# Tuning a nanobody against a DUF5655 domain protein

The surface this nanobody covers is a stretch of β-strands bordered by loops and a helix, where aromatic and aliphatic side chains lie among polar and charged ones. It belongs to the target, a DUF5655 domain-containing protein from unclassified Nocardioides.

Target sequence: MSGAPAAPRTAEELFRADPAGLAAYRIVHEALVGWGGCEERVGRSQLGFRRARGFAWLWNPRQYLRHATADVVLTFALDHEVASPRIKQAVRTSPLHVVHHVELADPAVDLDPELLGWLHEAYDRA

Starting nanobody: QVQLVESGGGLVQPGRSLRLSCAASGYSSSLFTNAWYRQAPGKQRELVASISDDGSISYADSVKGRFTISRDNGKNTVYLQMNSLKPEDTAVYYCNVFLLSYWGQGTQVTVSS

Co-folded model of the target and the binder:
Amino acid sequence: MSGAPAAPRTAEELFRADPAGLAAYRIVHEALVGWGGCEERVGRSQLGFRRARGFAWLWNPRQYLRHATADVVLTFALDHEVASPRIKQAVRTSPLHVVHHVELADPAVDLDPELLGWLHEAYDRA
Amino acid sequence: QVQLVESGGGLVQPGRSLRLSCAASGYSSSLFTNAWYRQAPGKQRELVASISDDGSISYADSVKGRFTISRDNGKNTVYLQMNSLKPEDTAVYYCNVFLLSYWGQGTQVTVSS
Repeated sequence: MSGAPAAPRTAEELFRADPAGLAAYRIVHEALVGWGGCEERVGRSQLGFRRARGFAWLWNPRQYLRHATADVVLTFALDHEVASPRIKQAVRTSPLHVVHHVELADPAVDLDPELLGWLHEAYDRA
Repeated sequence: QVQLVESGGGLVQPGRSLRLSCAASGYSSSLFTNAWYRQAPGKQRELVASISDDGSISYADSVKGRFTISRDNGKNTVYLQMNSLKPEDTAVYYCNVFLLSYWGQGTQVTVSS
């Protein structure tokens, strides 16, 4: 396994062989466009969403980790910690920057008004 | 299974250098953003430096010009070169993989005369 594979150029390429990731991307993309749009940063393993700064990321841990328990993770940054059992983990990186990870078992169900509301808040702060 | 092992901490005098290493296993560090954080006694953990999958690097203002983050993809290891150390740099240093939310156990850096 020499060297990293070439980075995908689009979100669709990143999630081409990943139906759950692609489903999550389409829902998140539609919401973000409705709120005014943002820059997509396509990485080797994750899709980042950015305005003045990065505020959310979407990726599929099963594509990269042998023992991953979720097919899709939505990660987003707020200035406070959300207290919810849906938050798999929250990581404070500075006094006003808390990164939240939410595992999506079924993107069409789990990307509901509550989760999209947190994402919208992250979008507005960025 | 993901594992992160920090090494390289120690007790040093002000003005000296240390190099921290974070050896990763269970994933390829080149696919993710890797970061160093530190936590001093009685303080919140703070981001020190990060290096993304595309090689983009970011530093906290307090360490810019003194610390350098780097990654050796062949060794699956992330480094933090810490030059011109000050007593204010005394802390436990942790490596972290941003999207995986895995942390090492930390390595102590103590800078005192």

All structures and binding outcomes here are computed predictions, not laboratory measurements. Numbering runs sequentially along each chain rather than by an antibody scheme. Each trial mutates the reference, the best design so far, beginning with the starting nanobody.

## Trial 1: F98V, L99M

How do F98V and L99M affect complex formation?

They are predicted to disfavour it. In the reference's CDR3 loop, Phe98 rests on target Trp57 and Val99, and binder Leu99 on target Gln46, Trp57, Trp59 and Thr75. The variant cannot be placed reliably, so neither mutation can be singled out.

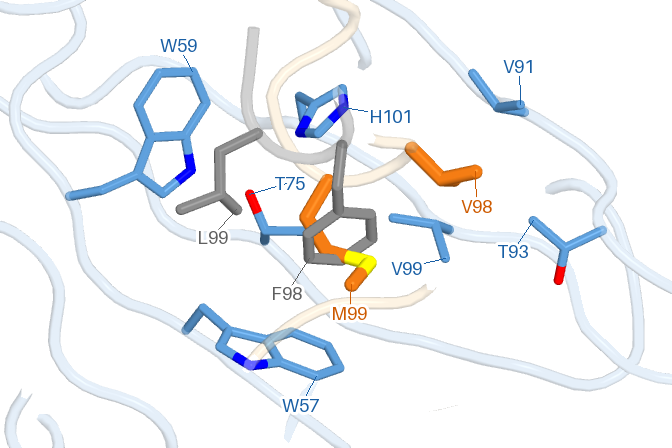
L99M and F98V near target Trp57, Trp59 and Val99, with old side chains gray, new ones orange and target residues blue. The close-ups each come from a single predicted structure, whose polar contacts are dashed; the description keeps to bonds found in a majority of the models.

## Trial 2: S30E, G55D, L99Y

Would S30E, G55D and L99Y be expected to raise or lower binding?

Raise it, the prediction says, and all three are carried forward. Binder Glu30 (CDR1) gains a backbone hydrogen bond, and Asp55 (CDR2) a salt bridge, with target Arg44, which their predecessors hardly engaged. Binder Tyr99 lies against target Trp57, Thr93 and Val99, while binder Phe98 takes over the old leucine's contacts. Both charge pairing and aromatic packing may contribute.

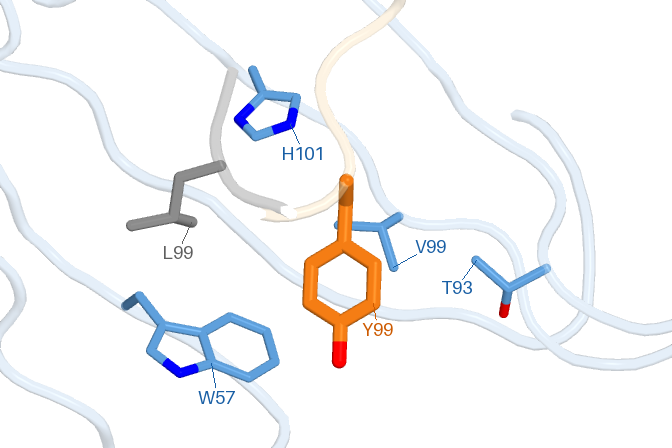
L99Y with target Trp57, Thr93, Val99 and His101, the old binder overlaid on the new pose.

## Trial 3: L31I, F98D, Y99E

With L31I, F98D and Y99E, would the binder hold on more firmly?

No, less firmly, as modelled. In a different pose, binder Ile31 meets target Ser45, Trp59 and Tyr64, but binder Asp98 has no stable partner and Glu99 keeps only target Trp57. Carboxylates are costly to bury and probably suit this largely nonpolar patch poorly.

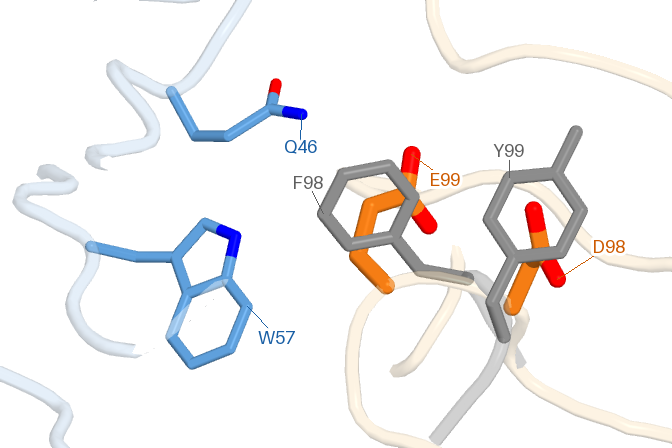
Y99E and F98D with target Gln46 and Trp57, the old binder overlaid on the new pose.

## Trial 4: T33I, L100W

Does the variant with T33I and L100W outperform the reference?

No, it is predicted to underperform badly, and its placement is uncertain. In the reference, Thr33 only grazes target Gln46, while binder Leu100 sits against target Trp59 and His101. Tryptophan may be too bulky there, though T33I could share the blame.

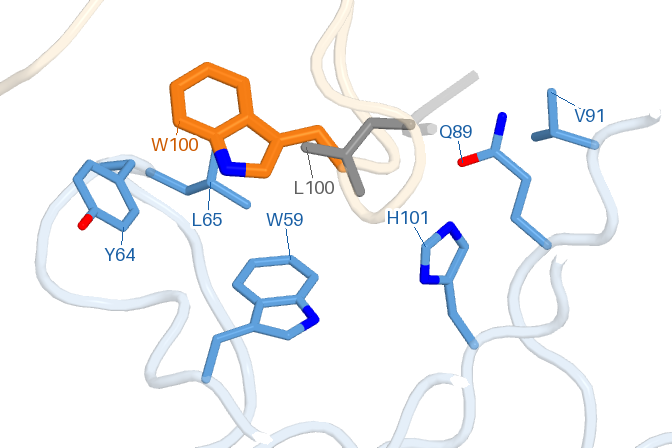
L100W near target Trp59, Leu65 and His101.

## Trial 5: L31M, F98I

What do L31M and F98I do to complex formation?

They are predicted to disfavour it strongly. The binder docks differently, with its Met31 leaving target Arg44 and Ser45 for Arg41, Val42 and Gly43. Binder Ile98 offers just a backbone hydrogen bond to target His101, probably a poor exchange for the ring's broad packing.

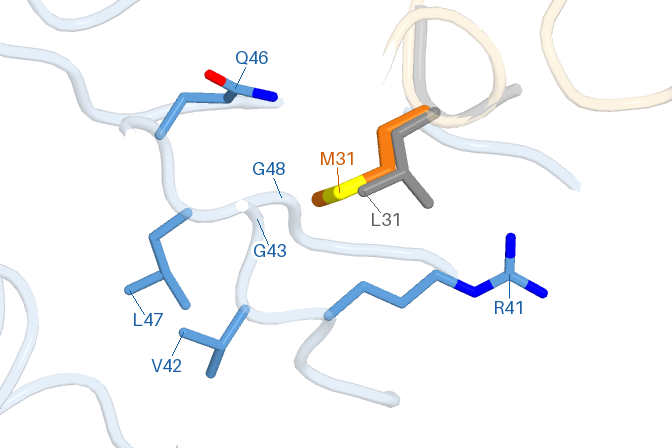
L31M with target Arg41, Val42 and Gly43, the old binder overlaid on the new pose.

## Trial 6: F32T, F98V

Relative to the reference, should F32T and F98V raise or lower binding?

They are expected to lower it. Binder Phe32 nestles against target Trp59, Tyr64 and Leu65, whereas threonine finds no lasting contact. In the altered pose, binder Val98 sits on target Thr93 and Val99, away from the tryptophans. Losing either ring could be responsible.

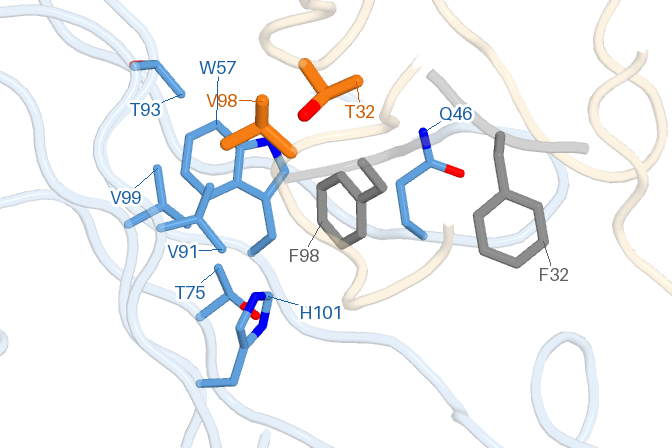
F98V and F32T with target Trp57, Thr93 and Val99.

## Trial 7: G26M, S56F, Y99G

Would G26M, S56F and Y99G give a firmer hold?

No, the predicted hold is far weaker. Binder position 26 loses its backbone hydrogen bond with target Arg66, and binder Gly99 cannot replace the tyrosine's packing. As the pose shifts, binder Glu30 and Leu31 release target Arg44. New contacts, including binder Phe56 on target Arg53, apparently fail to compensate.

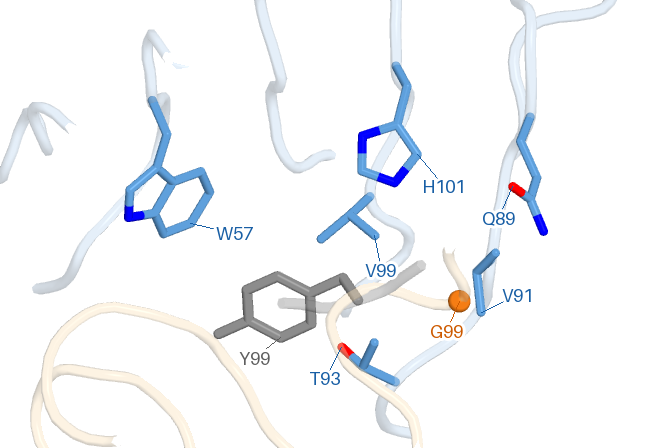
Y99G with target Trp57, Gln89 and Thr93.

## Trial 8: F98T, S101N

Does the variant with F98T and S101N bind better than the reference?

No, its computed binding is much worse. Binder Thr98 touches only target Val99, giving up the phenylalanine's wide footprint. Binder Asn101 trades serine's hydrogen bonds to target Gln89 for contact with target Val91, which binder Trp103 loses. Both the packing and the polar losses may matter.

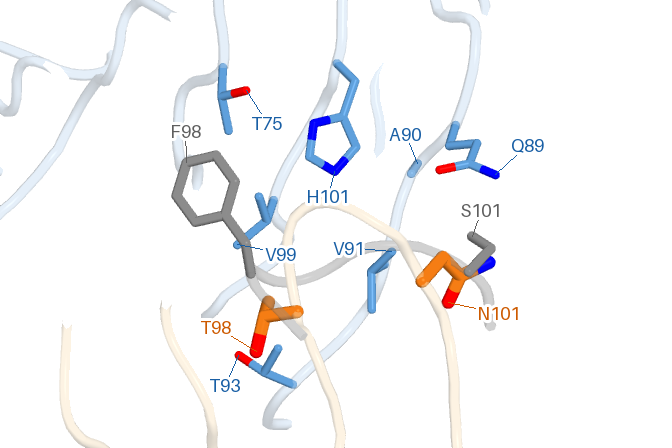
F98T and S101N with target Gln89, Val91 and Val99.

## Trial 9: L31P, Y99R

How does complex formation respond to L31P and Y99R?

It is predicted to be strongly disfavoured, with no dependable pose. Proline may distort the backbone through which binder Leu31 bonds to target Ser45. Arginine brings a charge where binder Tyr99 lay on target Trp57 and Val99, another possible cost.

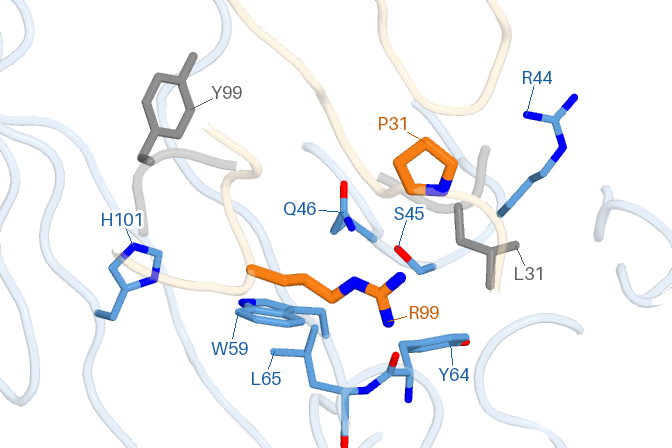
Y99R and L31P near target Ser45, Trp59 and His101, the variant overlaid on the reference pose.

## Trial 10: F98Y, L100Q

Would F98Y and L100Q strengthen or weaken binding?

They are expected to weaken it greatly, and no convincing complex emerges. Binder Phe98 and Leu100 both contact target Trp59 and His101 in the reference. Each mutation adds polarity there, but this trial cannot separate their effects.

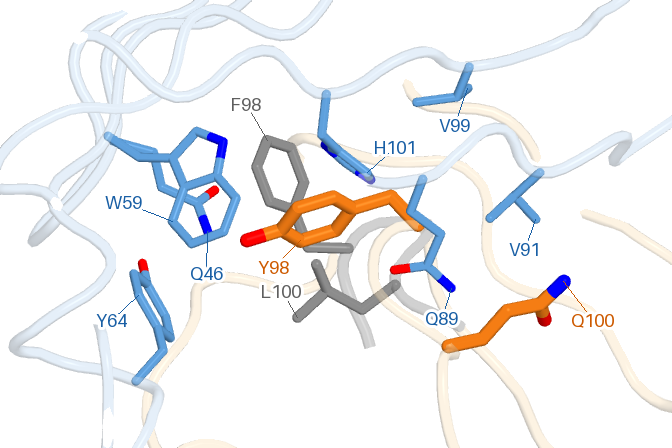
F98Y and L100Q near target Gln46, Trp59 and His101.

## Trial 11: G26L, D54M

With G26L and D54M, would the binder grip more tightly?

No, far less tightly, by prediction, and its position is unresolved. Binder Gly26 shares a backbone hydrogen bond with target Arg66 and may need glycine's flexibility. Binder Asp54 only brushes target Arg41, Val42 and Gly43, so its contacts explain little.

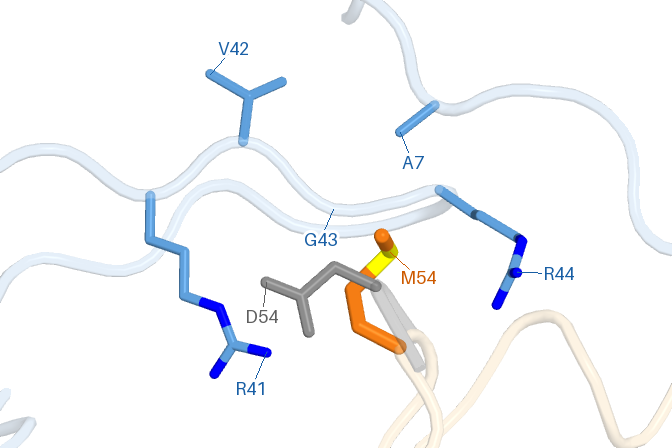
D54M near target Arg41, Val42 and Gly43.

## Trial 12: E30D, Y99L

Does the variant with E30D and Y99L outperform the reference?

No, it is predicted to underperform. Binder Asp30 keeps the backbone hydrogen bond to target Arg44 and adds contact with target Ala4. Binder Leu99 returns to target Gln46, Trp57 and Trp59, losing the backbone bond to target His101. This hints that tyrosine helped in trial 2, without isolating it.

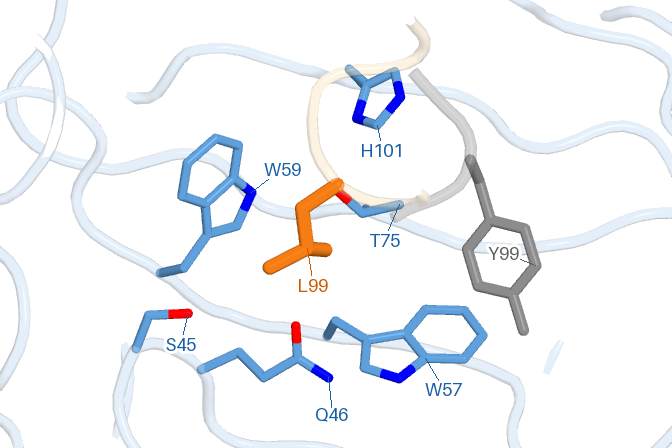
Y99L with target Gln46, Trp57 and Trp59, the old binder overlaid on the new pose.

## Trial 13: L31F, F98Y

What effect do L31F and F98Y have on complex formation?

They are predicted to favour it, and both join the reference. Binder Phe31 keeps leucine's contacts and adds packing against target Ser45 and Tyr64. The pose shifts, placing binder Tyr98 on target Val91 and Thr93 rather than the tryptophans. Tyr98 also appeared in trial 10, which casts suspicion on L100Q there, although Phe31 may be what makes the tyrosine acceptable.

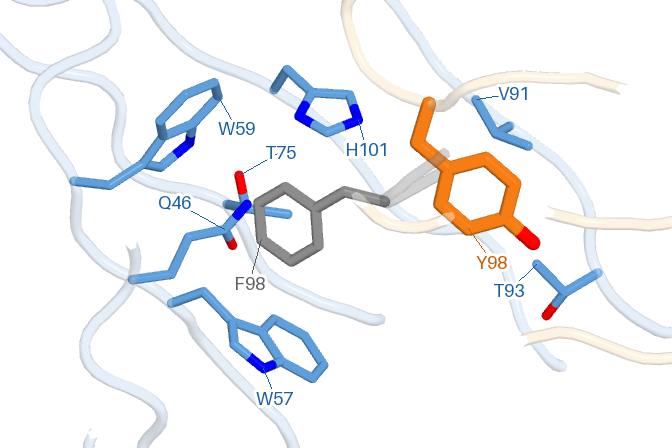
F98Y with target Trp57, Trp59, Val91 and Thr93.

## Trial 14: Y27H, L100G

Should Y27H and L100G raise or lower binding?

Lower it sharply, according to the prediction, which yields no trustworthy pose. Binder Leu100 now leans on target Leu65, which binder Tyr27 just skims. Glycine removes that side chain and may loosen CDR3, though Y27H could also contribute.

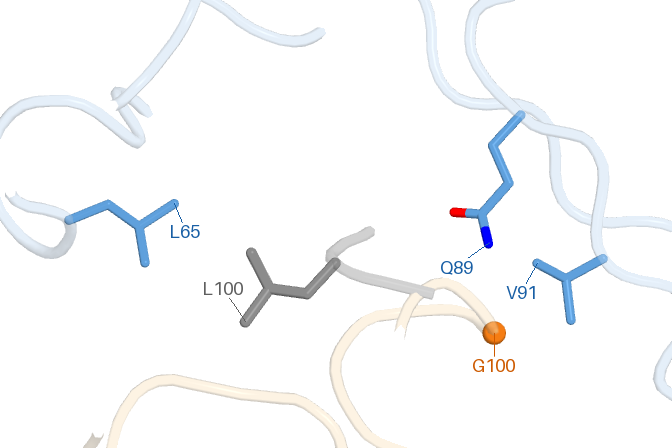
L100G near target Leu65, Gln89 and Val91, the variant overlaid on the reference pose.

## Trial 15: Y27R, F32W, D53L

Would Y27R, F32W and D53L make the binder hold more firmly?

No, much less firmly, as computed, with no reliable arrangement. Binder Asp53 hydrogen-bonds to the backbone of target Arg44, Ser45 and Gln46, which a leucine side chain cannot do. Tryptophan might also crowd binder Phe32's site by target Trp59 and Tyr64, so the cause stays open.

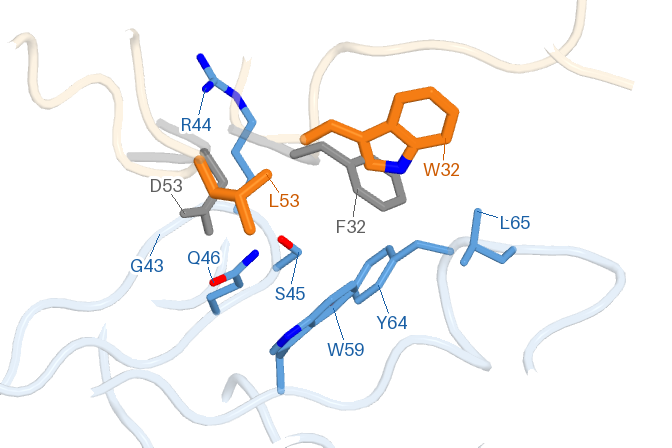
D53L and F32W near target Arg44, Ser45 and Trp59, the variant overlaid on the reference pose.

## Trial 16: L100Y, S101H

Does the variant with L100Y and S101H beat the reference?

No, its predicted binding is weaker. Binder Tyr100 still reaches target Leu65, but the new histidine rests on target Gln89 and Val91 without serine's hydrogen bond. That loss may matter, as may binder Tyr98 parting from target Val91 and binder Tyr99 from target His101.

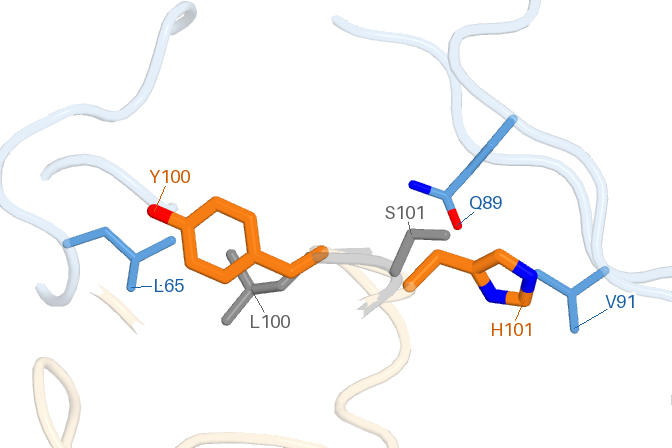
S101H and L100Y with target Leu65, Gln89 and Val91.

## Trial 17: S28K, S29V

How do S28K and S29V affect complex formation?

They are predicted to favour it, and both are kept. Neither CDR1 position holds a stable target contact before or after, although binder Tyr99 gains contact with target Glu103. Direct contacts at the mutated sites do not explain the gain, which might reflect a change in loop shape.

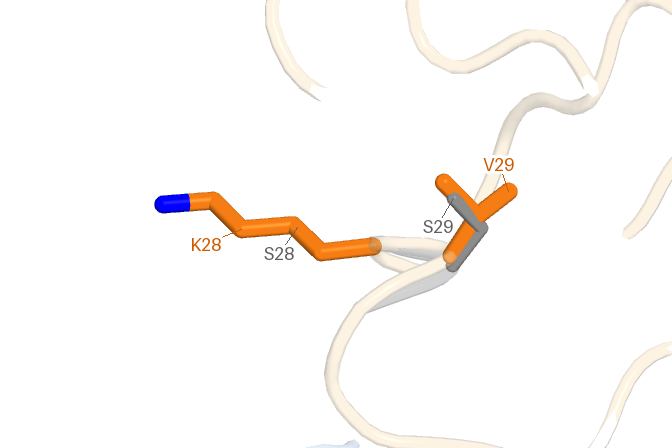
S28K and S29V, with no target residue near enough to draw.

## The resulting design

The best design comes from trial 17 and carries S28K, S29V, S30E, L31F, G55D, F98Y and L99Y. It is predicted to bind far better than the starting nanobody, with a confidently modelled interface.

Final sequence: QVQLVESGGGLVQPGRSLRLSCAASGYKVEFFTNAWYRQAPGKQRELVASISDDDSISYADSVKGRFTISRDNGKNTVYLQMNSLKPEDTAVYYCNVYYLSYWGQGTQVTVSS

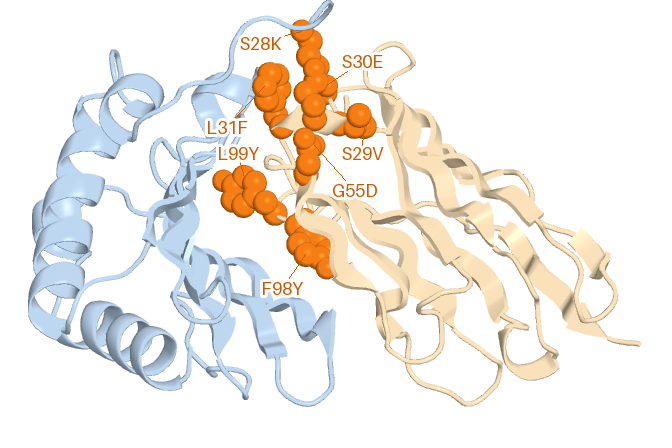
The final complex, with the target pale blue, the binder pale orange and side chains that differ from the start as orange spheres.

## What this target wants

Because mutations always came in groups, preferences at single positions are inferences.

Around target Arg41 and Arg44, the predictions favour an acidic CDR2. Binder Asp53 hydrogen-bonds to the target backbone, while binder Asp54 and Asp55 form salt bridges with those two arginines, respectively.

Across the nonpolar surface they favour aromatic rings. Binder Phe31 and Phe32 meet target Tyr64, and binder Tyr98 covers target Val91 and Thr93. Binder Tyr99 ends up among target Trp59, Pro61, Val73, Lys88 and His101, with a hydrogen bond to target Glu103. Beside it, the binder appears best served by leucine at 100, against target Leu65, and a small hydrogen-bonding serine at 101, facing target Gln89.

On the binder, the predictions argue against small, aliphatic or charged replacements at 98 and 99, changes to Gly26, Phe32 or Leu100, larger side chains at 101, and hydrophobic substitutes for Asp53 or Asp54.